Side-chain replacements in a minibinder against phage shock protein A

The starting design was a helical minibinder of 80 residues that lay against phage shock protein A from Micrococcaceae mainly through its first helix, with some support from the third. Predictions, and no measurements, supplied all the structures and binding effects described here.

Target sequence: MDNYAKFLERLDAAIASLTKRRAVLMTAHDVVSSALKHNNSGLAQWAERKARLEESLRNGSMANGPRLKDLYDVSHKMESVFGGRAQRVAERLDTIRARMGDIDRSLQDLRMSKQKLTSSRKLAEERENLSRVVLGLAGTPDGSATATPDGGLREDLRAASEAVVLAEALLELKGD

Starting binder sequence: SKEEEKKEAESILNEAKETVESAIEELEALGETKKVAAVKEKGGAMIKEIEKAIEKGASVRQIARLVRELLRLVRIQVDS

In silico complex, binder last:
Amino acid sequence: MDNYAKFLERLDAAIASLTKRRAVLMTAHDVVSSALKHNNSGLAQWAERKARLEESLRNGSMANGPRLKDLYDVSHKMESVFGGRAQRVAERLDTIRARMGDIDRSLQDLRMSKQKLTSSRKLAEERENLSRVVLGLAGTPDGSATATPDGGLREDLRAASEAVVLAEALLELKGD
Amino acid sequence: SKEEEKKEAESILNEAKETVESAIEELEALGETKKVAAVKEKGGAMIKEIEKAIEKGASVRQIARLVRELLRLVRIQVDS
């Protein structure tokens, strides 16, 4: 039936588009996660250097007091630099994870709608075959015009939502 | 789209550039002048090659692989 074919194509296109976008985001996730590990390692190392310099200053190193204070000030600054960068990178990672979560929810909805539409198509084919045996050939309704998703994550998620809504509307028309 | 994938590849590269800059600052604070020069020279060359690959349309996966190699090179200098 033309209605089923067009809606199944829209669902498949949305699944393919979101799957590709998820793969791109997972790749970005891995890079940003590596950067977070680097900044956290730097933070830990400078925090330890700062602690050792505090101990050396407390023990009254005579010949190197001013030099040790300068090194302490550098270690304190570097600790702050890595801490700030780690925080910014962690926020970026959280954003990537939130976008992947949105995609996963949309993919779950799309897959469920595809399963429902495929089952409804199979039942409609069974009803049509039975009708041909008893009453002869009956006409079928046609589908509406198609639209393709636009680019961008937000547009892909919107297109996926539209595809789900249209599939559910078709299922309601076919007798729930 | 191709353009959105290119923007993601550029974002990954920019994250790596910030990490390289952090490593240079750390090596400078440690007085590792020779390592600073090595990171600037080799890191700069790799960054230019990655930028060229992005312009030629390399996939995000290809760019991420190159970026990981850049980050590995930088980590070796910092950790050695």

At one end of the first helix, binder E4 paired with target R21, and binder E8 and I12 rested on target A28 and its neighbours. Further along, binder E15 and E25 formed salt bridges with target R92 and R85, respectively, while binder E26, A29 and L30 gathered around target W46. Each variant was compared with the template, the best design up to that point.

The first replacement, V74L, altered a third-helix valine that had no steady contact with the target. Predicted affinity afterwards stood above that of the starting design, and the variant became the template. The leucine made no steady contact either, so the interface did not explain the gain.

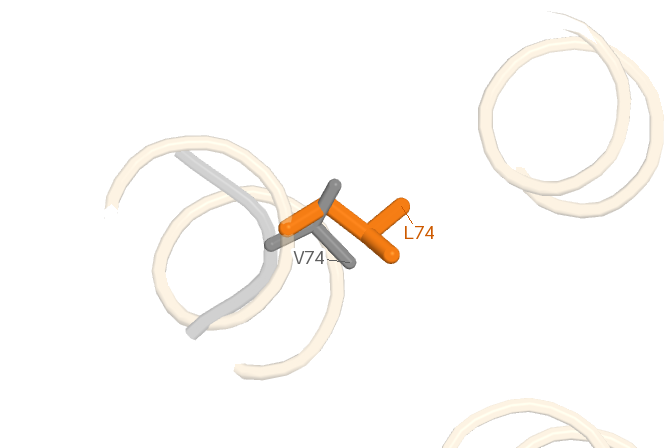
V74L, with no target residue near enough to draw; close-ups show old side chains in gray, new ones in orange and target residues in blue. Dashes in these pictures mark polar contacts in a single prediction; some don't hold up in repeat predictions, and the text doesn't count them.

E8R/A64V changed a glutamate resting on target V24 and A28 and an alanine that grazed target T27 and V31. The variant showed greatly reduced predicted binding, and no reliable pose emerged. Arginine may have been repelled by the nearby target R21 and R99, although the bulkier valine could also have interfered.

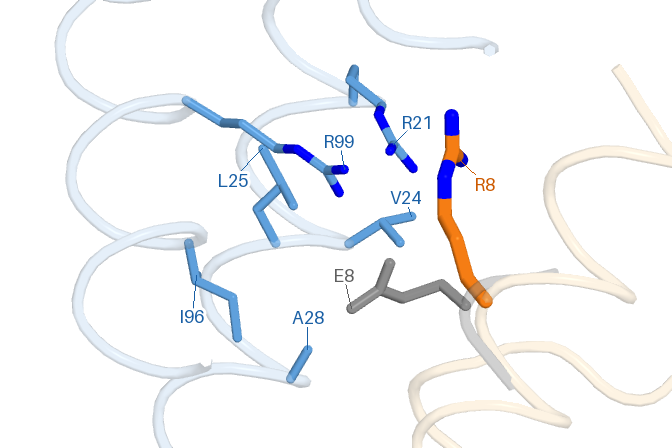
E8R on the template's pose, among target R21, V24, L25, A28 and R99.

In E25D/E26L, the original E25 only brushed target M78 and V81, whereas E26 hydrogen-bonded to target W46 and lay against both that ring and target F82. Owing to these replacements, the modelled complex weakened sharply and lacked a credible arrangement. Leucine could not accept a hydrogen bond from the tryptophan, a plausible cause, though the shortening at position 25 was not tested separately.

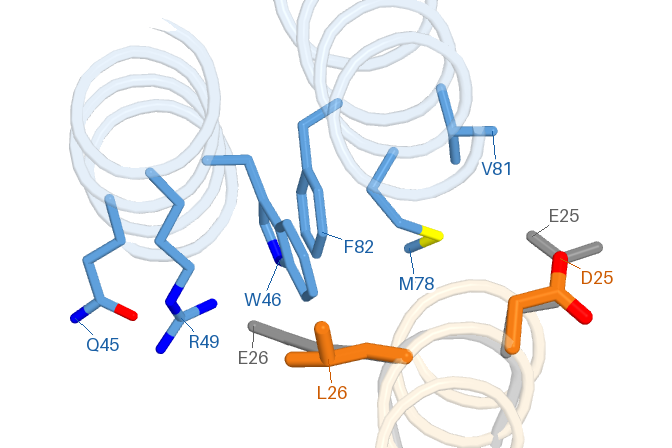
E25D/E26L on the template's pose, near target W46, R49, M78, V81 and F82.

E8I/N14D/S22T replaced the glutamate on target V24 and A28, an asparagine without steady contacts, and a serine at the edge of target R85. The predicted binding outcome was a large gain, and all three were carried forward. I8 settled on target V24 and L25, T22 lay against target F82 and hydrogen-bonded to R85, and D14 just reached target R92. Binder E4 and E15 also picked up target K174 and V89, respectively. Isoleucine probably suited the nonpolar patch better than a carboxylate, and threonine offered a methyl group while keeping a hydroxyl, but their contributions could not be separated.

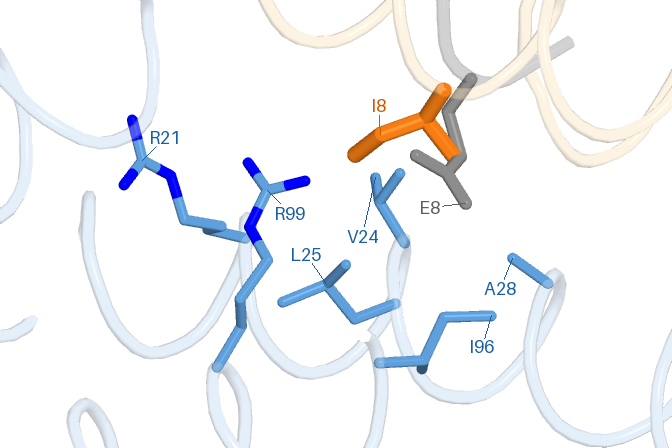
E8I beside target R21, V24, L25 and A28.

I8N/S11K exchanged that isoleucine on target V24 and L25, together with a serine in marginal contact with target R92. In a word, the prediction was worse, and by a wide margin. The binder adopted a different pose, with both new residues on target L137. Loss of nonpolar contact, or a lysine placed near the target arginine, may have disfavoured the original site.

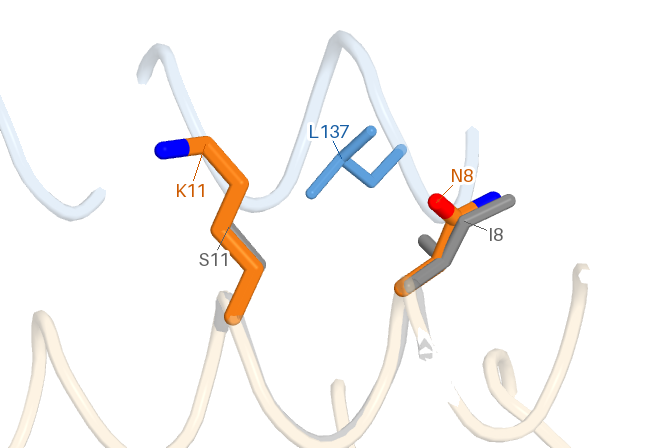
I8N/S11K and target L137, with the two designs superimposed.

E25L/E26I/R68Y removed the glutamate lying on target M78 and V81, the glutamate bonded to target W46, and an arginine that skimmed target V31. Modelling suggested that the binder lost much of its affinity, and it could not be placed with confidence. As with E26L, a hydrocarbon side chain had displaced the tryptophan's hydrogen-bond partner, which pointed to position 26 without excluding the other changes.

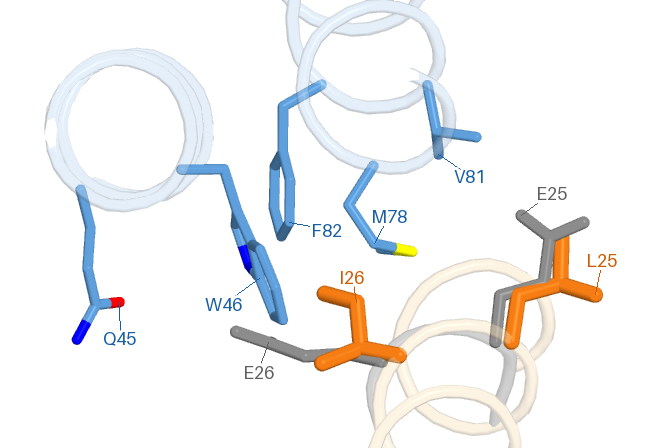
E25L/E26I on the template's pose, facing target W46, M78, V81 and F82.

T19Q lengthened a residue that hydrogen-bonded to target R85. Predicted affinity stood about level with that of the template, which was kept. The glutamine reached target A35 and hydrogen-bonded to target N39, while binder E18 lost its salt bridge to target R92. The new contacts apparently balanced those given up.

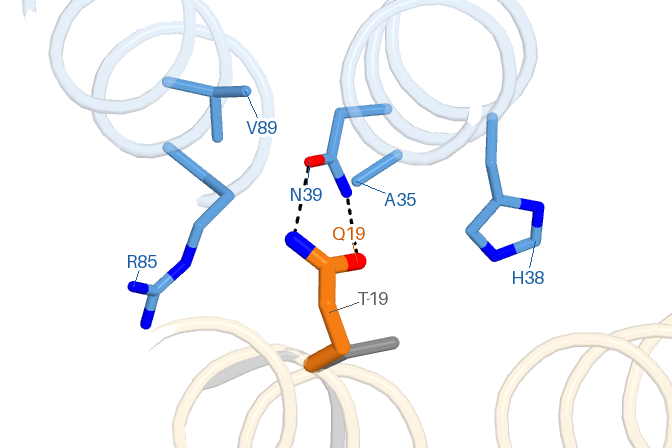
T19Q among target A35, H38, N39, R85 and V89.

K7T/E25Q altered a lysine on the fringe of target D176 and the glutamate on target M78 and V81. This variant showed essentially unchanged binding in the prediction and was not adopted. T7 met target K174 as binder E4 left it, and Q25 touched its former partners only lightly. The charge at position 25 seemed dispensable.

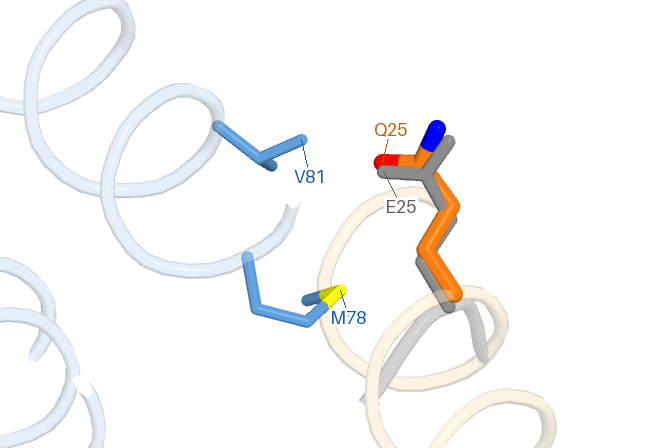
E25Q next to target M78 and V81.

E25L was then examined alone, at the same contact with target M78 and V81. The modelled complex stayed about as stable as before, and the template again remained. Leucine covered both residues, although binder E15 lost touch with target V89. Its nonpolar atoms presumably did the work of the glutamate's methylene groups. This shifted suspicion for the loss with E25L/E26I/R68Y towards the other two replacements.

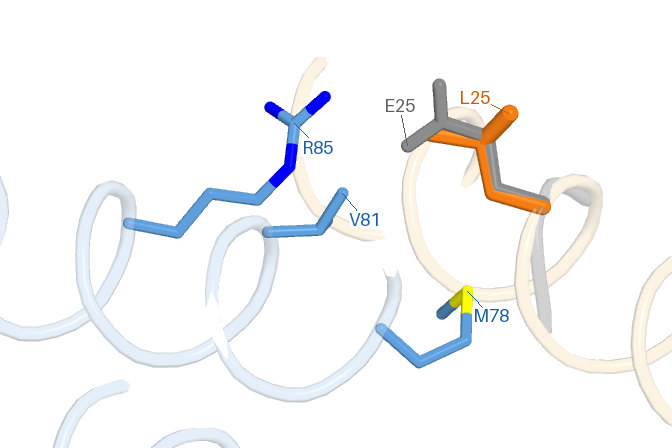
E25L with target M78, V81 and R85.

I8K/E15Q/T22K involved the isoleucine on target V24 and L25, a glutamate that touched target A35 and V89 and paired with R85 and R92, and the threonine against target F82 and R85. Relative to the template, the computed outcome was a heavy loss, with no dependable pose. Adding two lysines and removing an acid probably made the helix a poor match for this arginine-rich surface, besides disturbing its close packing.

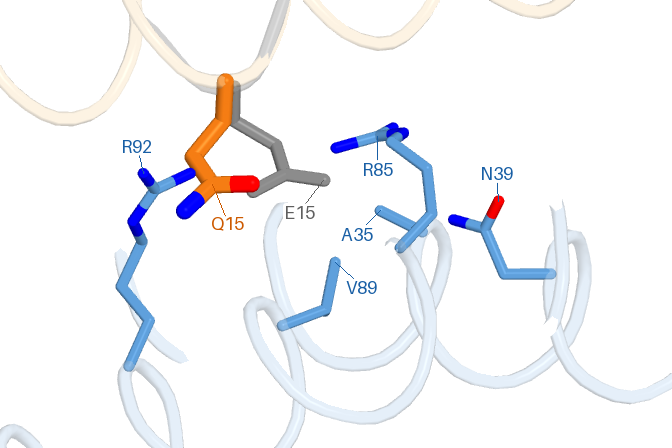
E15Q on the template's pose, near target A35, V89, R85 and R92.

D14P/E18N replaced an aspartate just within reach of target R92 and a glutamate that formed salt bridges with target R85, R88 and R92. Summed up briefly, predicted binding was far worse, and no convincing complex was obtained. Proline, which lacks a backbone amide hydrogen, could have distorted the main binding helix, and the short, neutral asparagine could not sustain the salt bridges. Either might have sufficed.

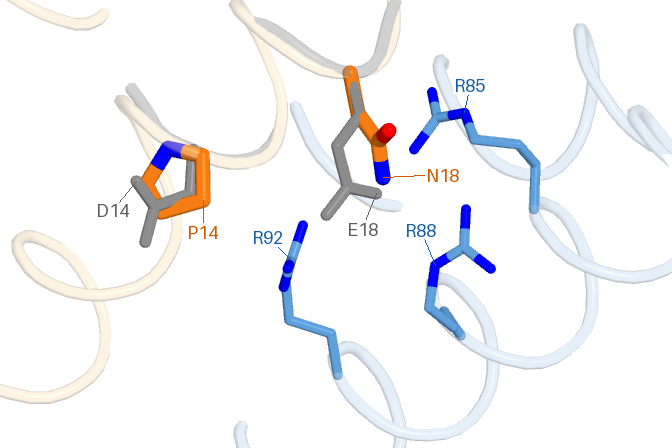
D14P/E18N on the template's pose, beside target R85, R88 and R92.

E18K/A29P/A64M changed the same arginine-bound glutamate, an alanine against target W46 and M78, and the alanine bordering target T27 and V31. According to the model, the binder lost considerable affinity. It took up another pose, with K18 on target H38, P29 on target T27, and M64 on target V74 and M78. Charge reversal opposite the arginines was a likely contributor, though the proline and the larger methionine offered competing explanations.

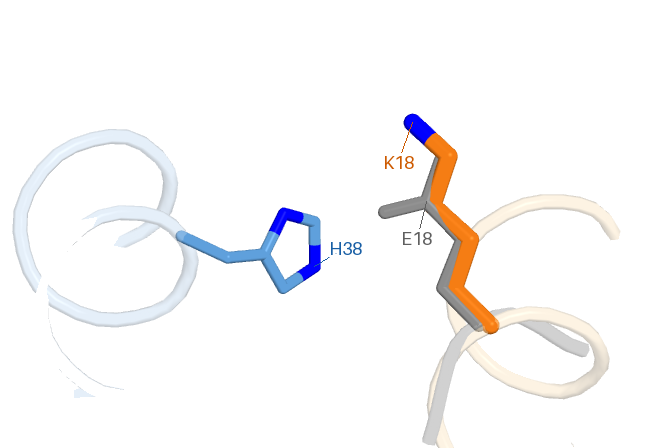
E18K and target H38, with the two designs superimposed.

In E4N/E5Y, the outgoing E4 formed a salt bridge with target R21 and touched target K174, while E5 rested on target V24. Predicted affinity fell below that of the template. N4 lay against target R21 and G175 without the salt bridge, Y5 found no steady partner, and binder E15 lost target V89. The decline plausibly reflected the missing charge pair, the vacated contact on V24, or both.

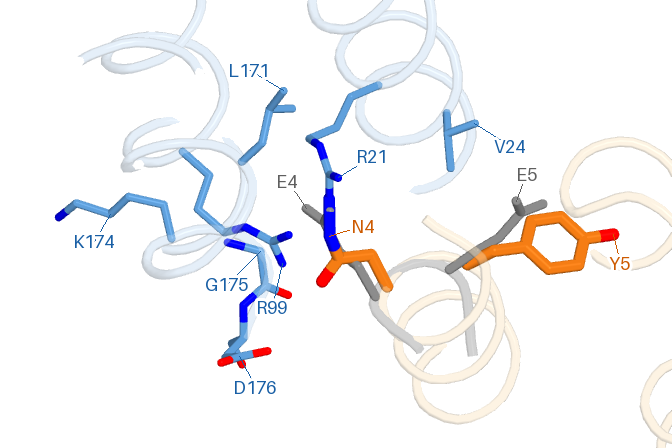
E4N/E5Y near target R21, V24, K174 and G175.

E15V/L71F replaced the glutamate spanning target A35, V89, R85 and R92, and a third-helix leucine with no steady target contact. The variant showed improved predicted binding and became the template. F71 lay across target V31, S34 and A35, whereas V15 only grazed target V32, A35 and R92, and binder E4 lost target K174. The aromatic ring may have extended the buried surface, although its effect was not isolated. The salt bridges of E15 were evidently not essential in this combination.

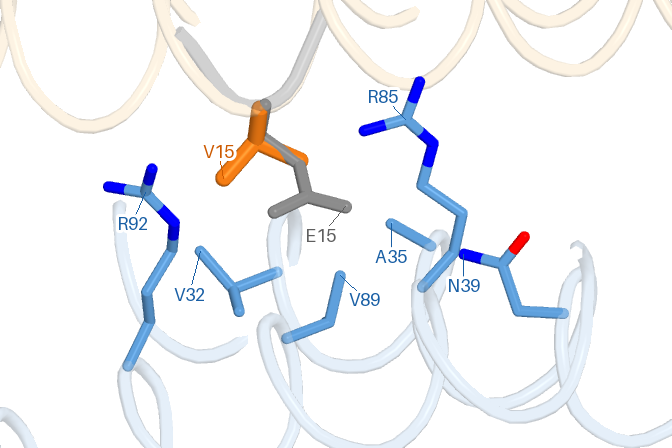
E15V among target V32, A35, R85, V89 and R92.

I12M/E21Q/R75S changed an isoleucine on target A28, a glutamate paired with target R85, and an arginine that by then had no steady partner. The predicted complex held much as before, and the replacements were not retained. M12 touched target V31 as well as A28, Q21 only brushed target R85, and S75 stayed clear. A salt bridge appeared between binder D79 and target K37, so small gains may have offset the lost pairing.

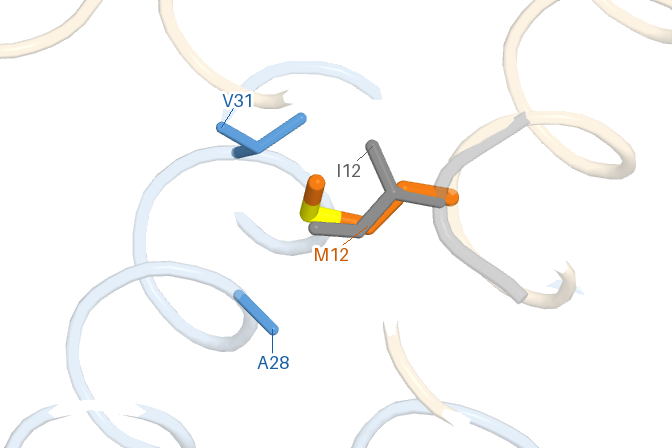
I12M against target A28 and V31.

I8Q/A16G/E18Q altered the isoleucine on target V24 and L25, an alanine without steady target contact, and the glutamate that lay along target R85 and paired with R92. The modelled outcome against the template was a large loss, leaving no trustworthy pose. Positions 8 and 18 had both featured in earlier losses, consistent with a need for nonpolar contact at one and negative charge at the other. Glycine may also have loosened the helix.

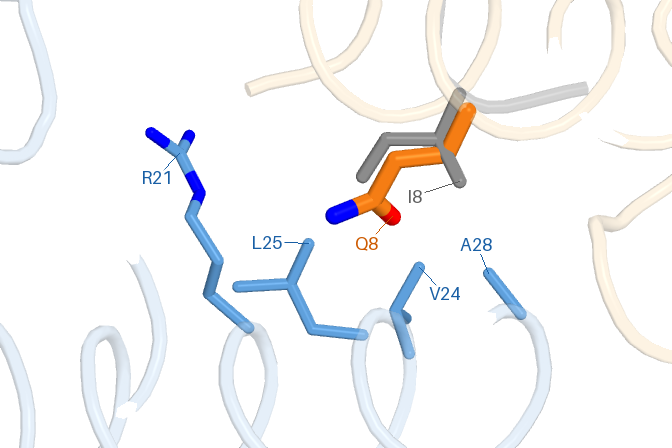
I8Q on the template's pose, facing target R21, V24, L25 and A28.

R68K exchanged an arginine in light contact with target T27, D30 and V31. The prediction was, in a word, neutral, and arginine was kept. Lysine rested on target V31, suggesting that either long, basic side chain could serve at this edge.

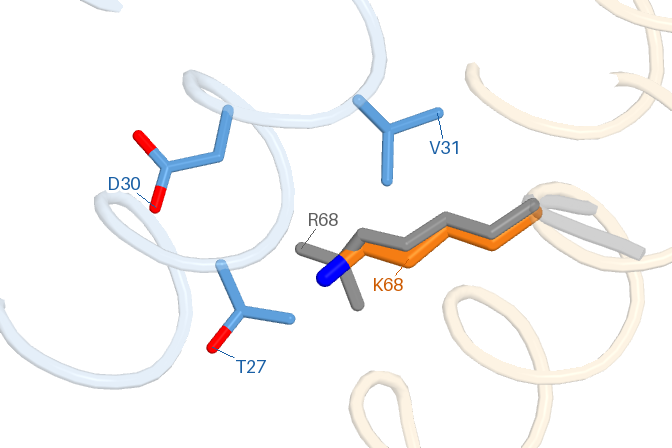
R68K beside target T27, D30 and V31.

E5I replaced the glutamate resting on target V24. Modelling suggested that the binder retained its affinity, and the template was unchanged. Isoleucine kept that contact, and binder E4 regained a salt bridge with target R21. Position 5 therefore appeared not to need its charge, but gained nothing clear from a more hydrophobic side chain.

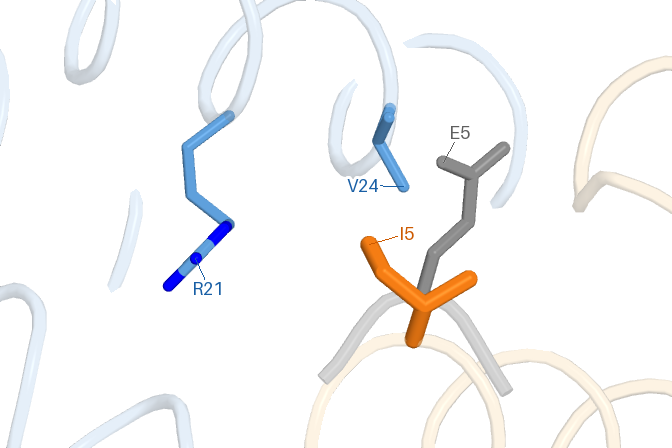
E5I with target R21 and V24.

The best design overall carried E8I/N14D/E15V/S22T/L71F/V74L. It was predicted to bind far better than the starting design, with a confidently modelled interface.

Final binder sequence: SKEEEKKIAESILDVAKETVETAIEELEALGETKKVAAVKEKGGAMIKEIEKAIEKGASVRQIARLVRELFRLLRIQVDS

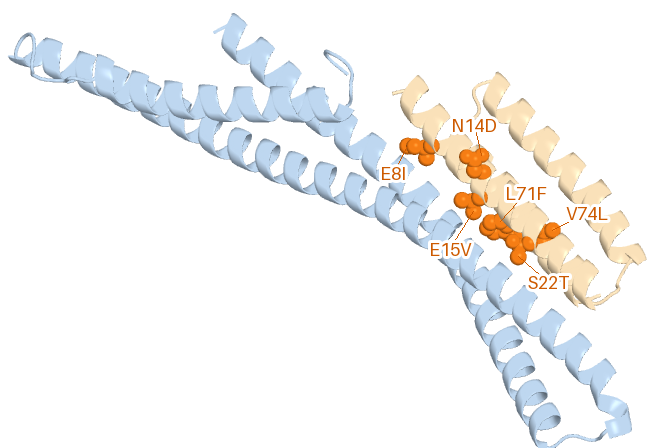
The final complex, with the target in pale blue, the binder in pale orange and the side chains that differ from the start as orange spheres.

Taken together, the predictions favoured a first helix that alternated nonpolar contacts with well-placed acids. Binder I8 and I12 covered target V24, L25 and A28, while V60, V67 and the aromatic F71 on the third helix covered the target stretch from V24 to A35. Glutamate was favoured at binder position 18, opposite target R85 and R92, and apparently at position 4, near target R21 and R99. Binder T22 combined a hydrogen bond to target R85 with contact on F82. Binder E26 supplied an acceptor for target W46, with A29 and L30 lying on target M78 and W46, respectively. Binder positions 5, 19, 25 and 68 were more permissive.

The predictions argued against polar or basic replacements for binder I8, loss of the acid at 18, hydrocarbon side chains at 26, lysine facing the target arginines, and proline or glycine within the first helix. These preferences were inferred from variants with several replacements, so they were less certain for any single position than for the pattern as a whole.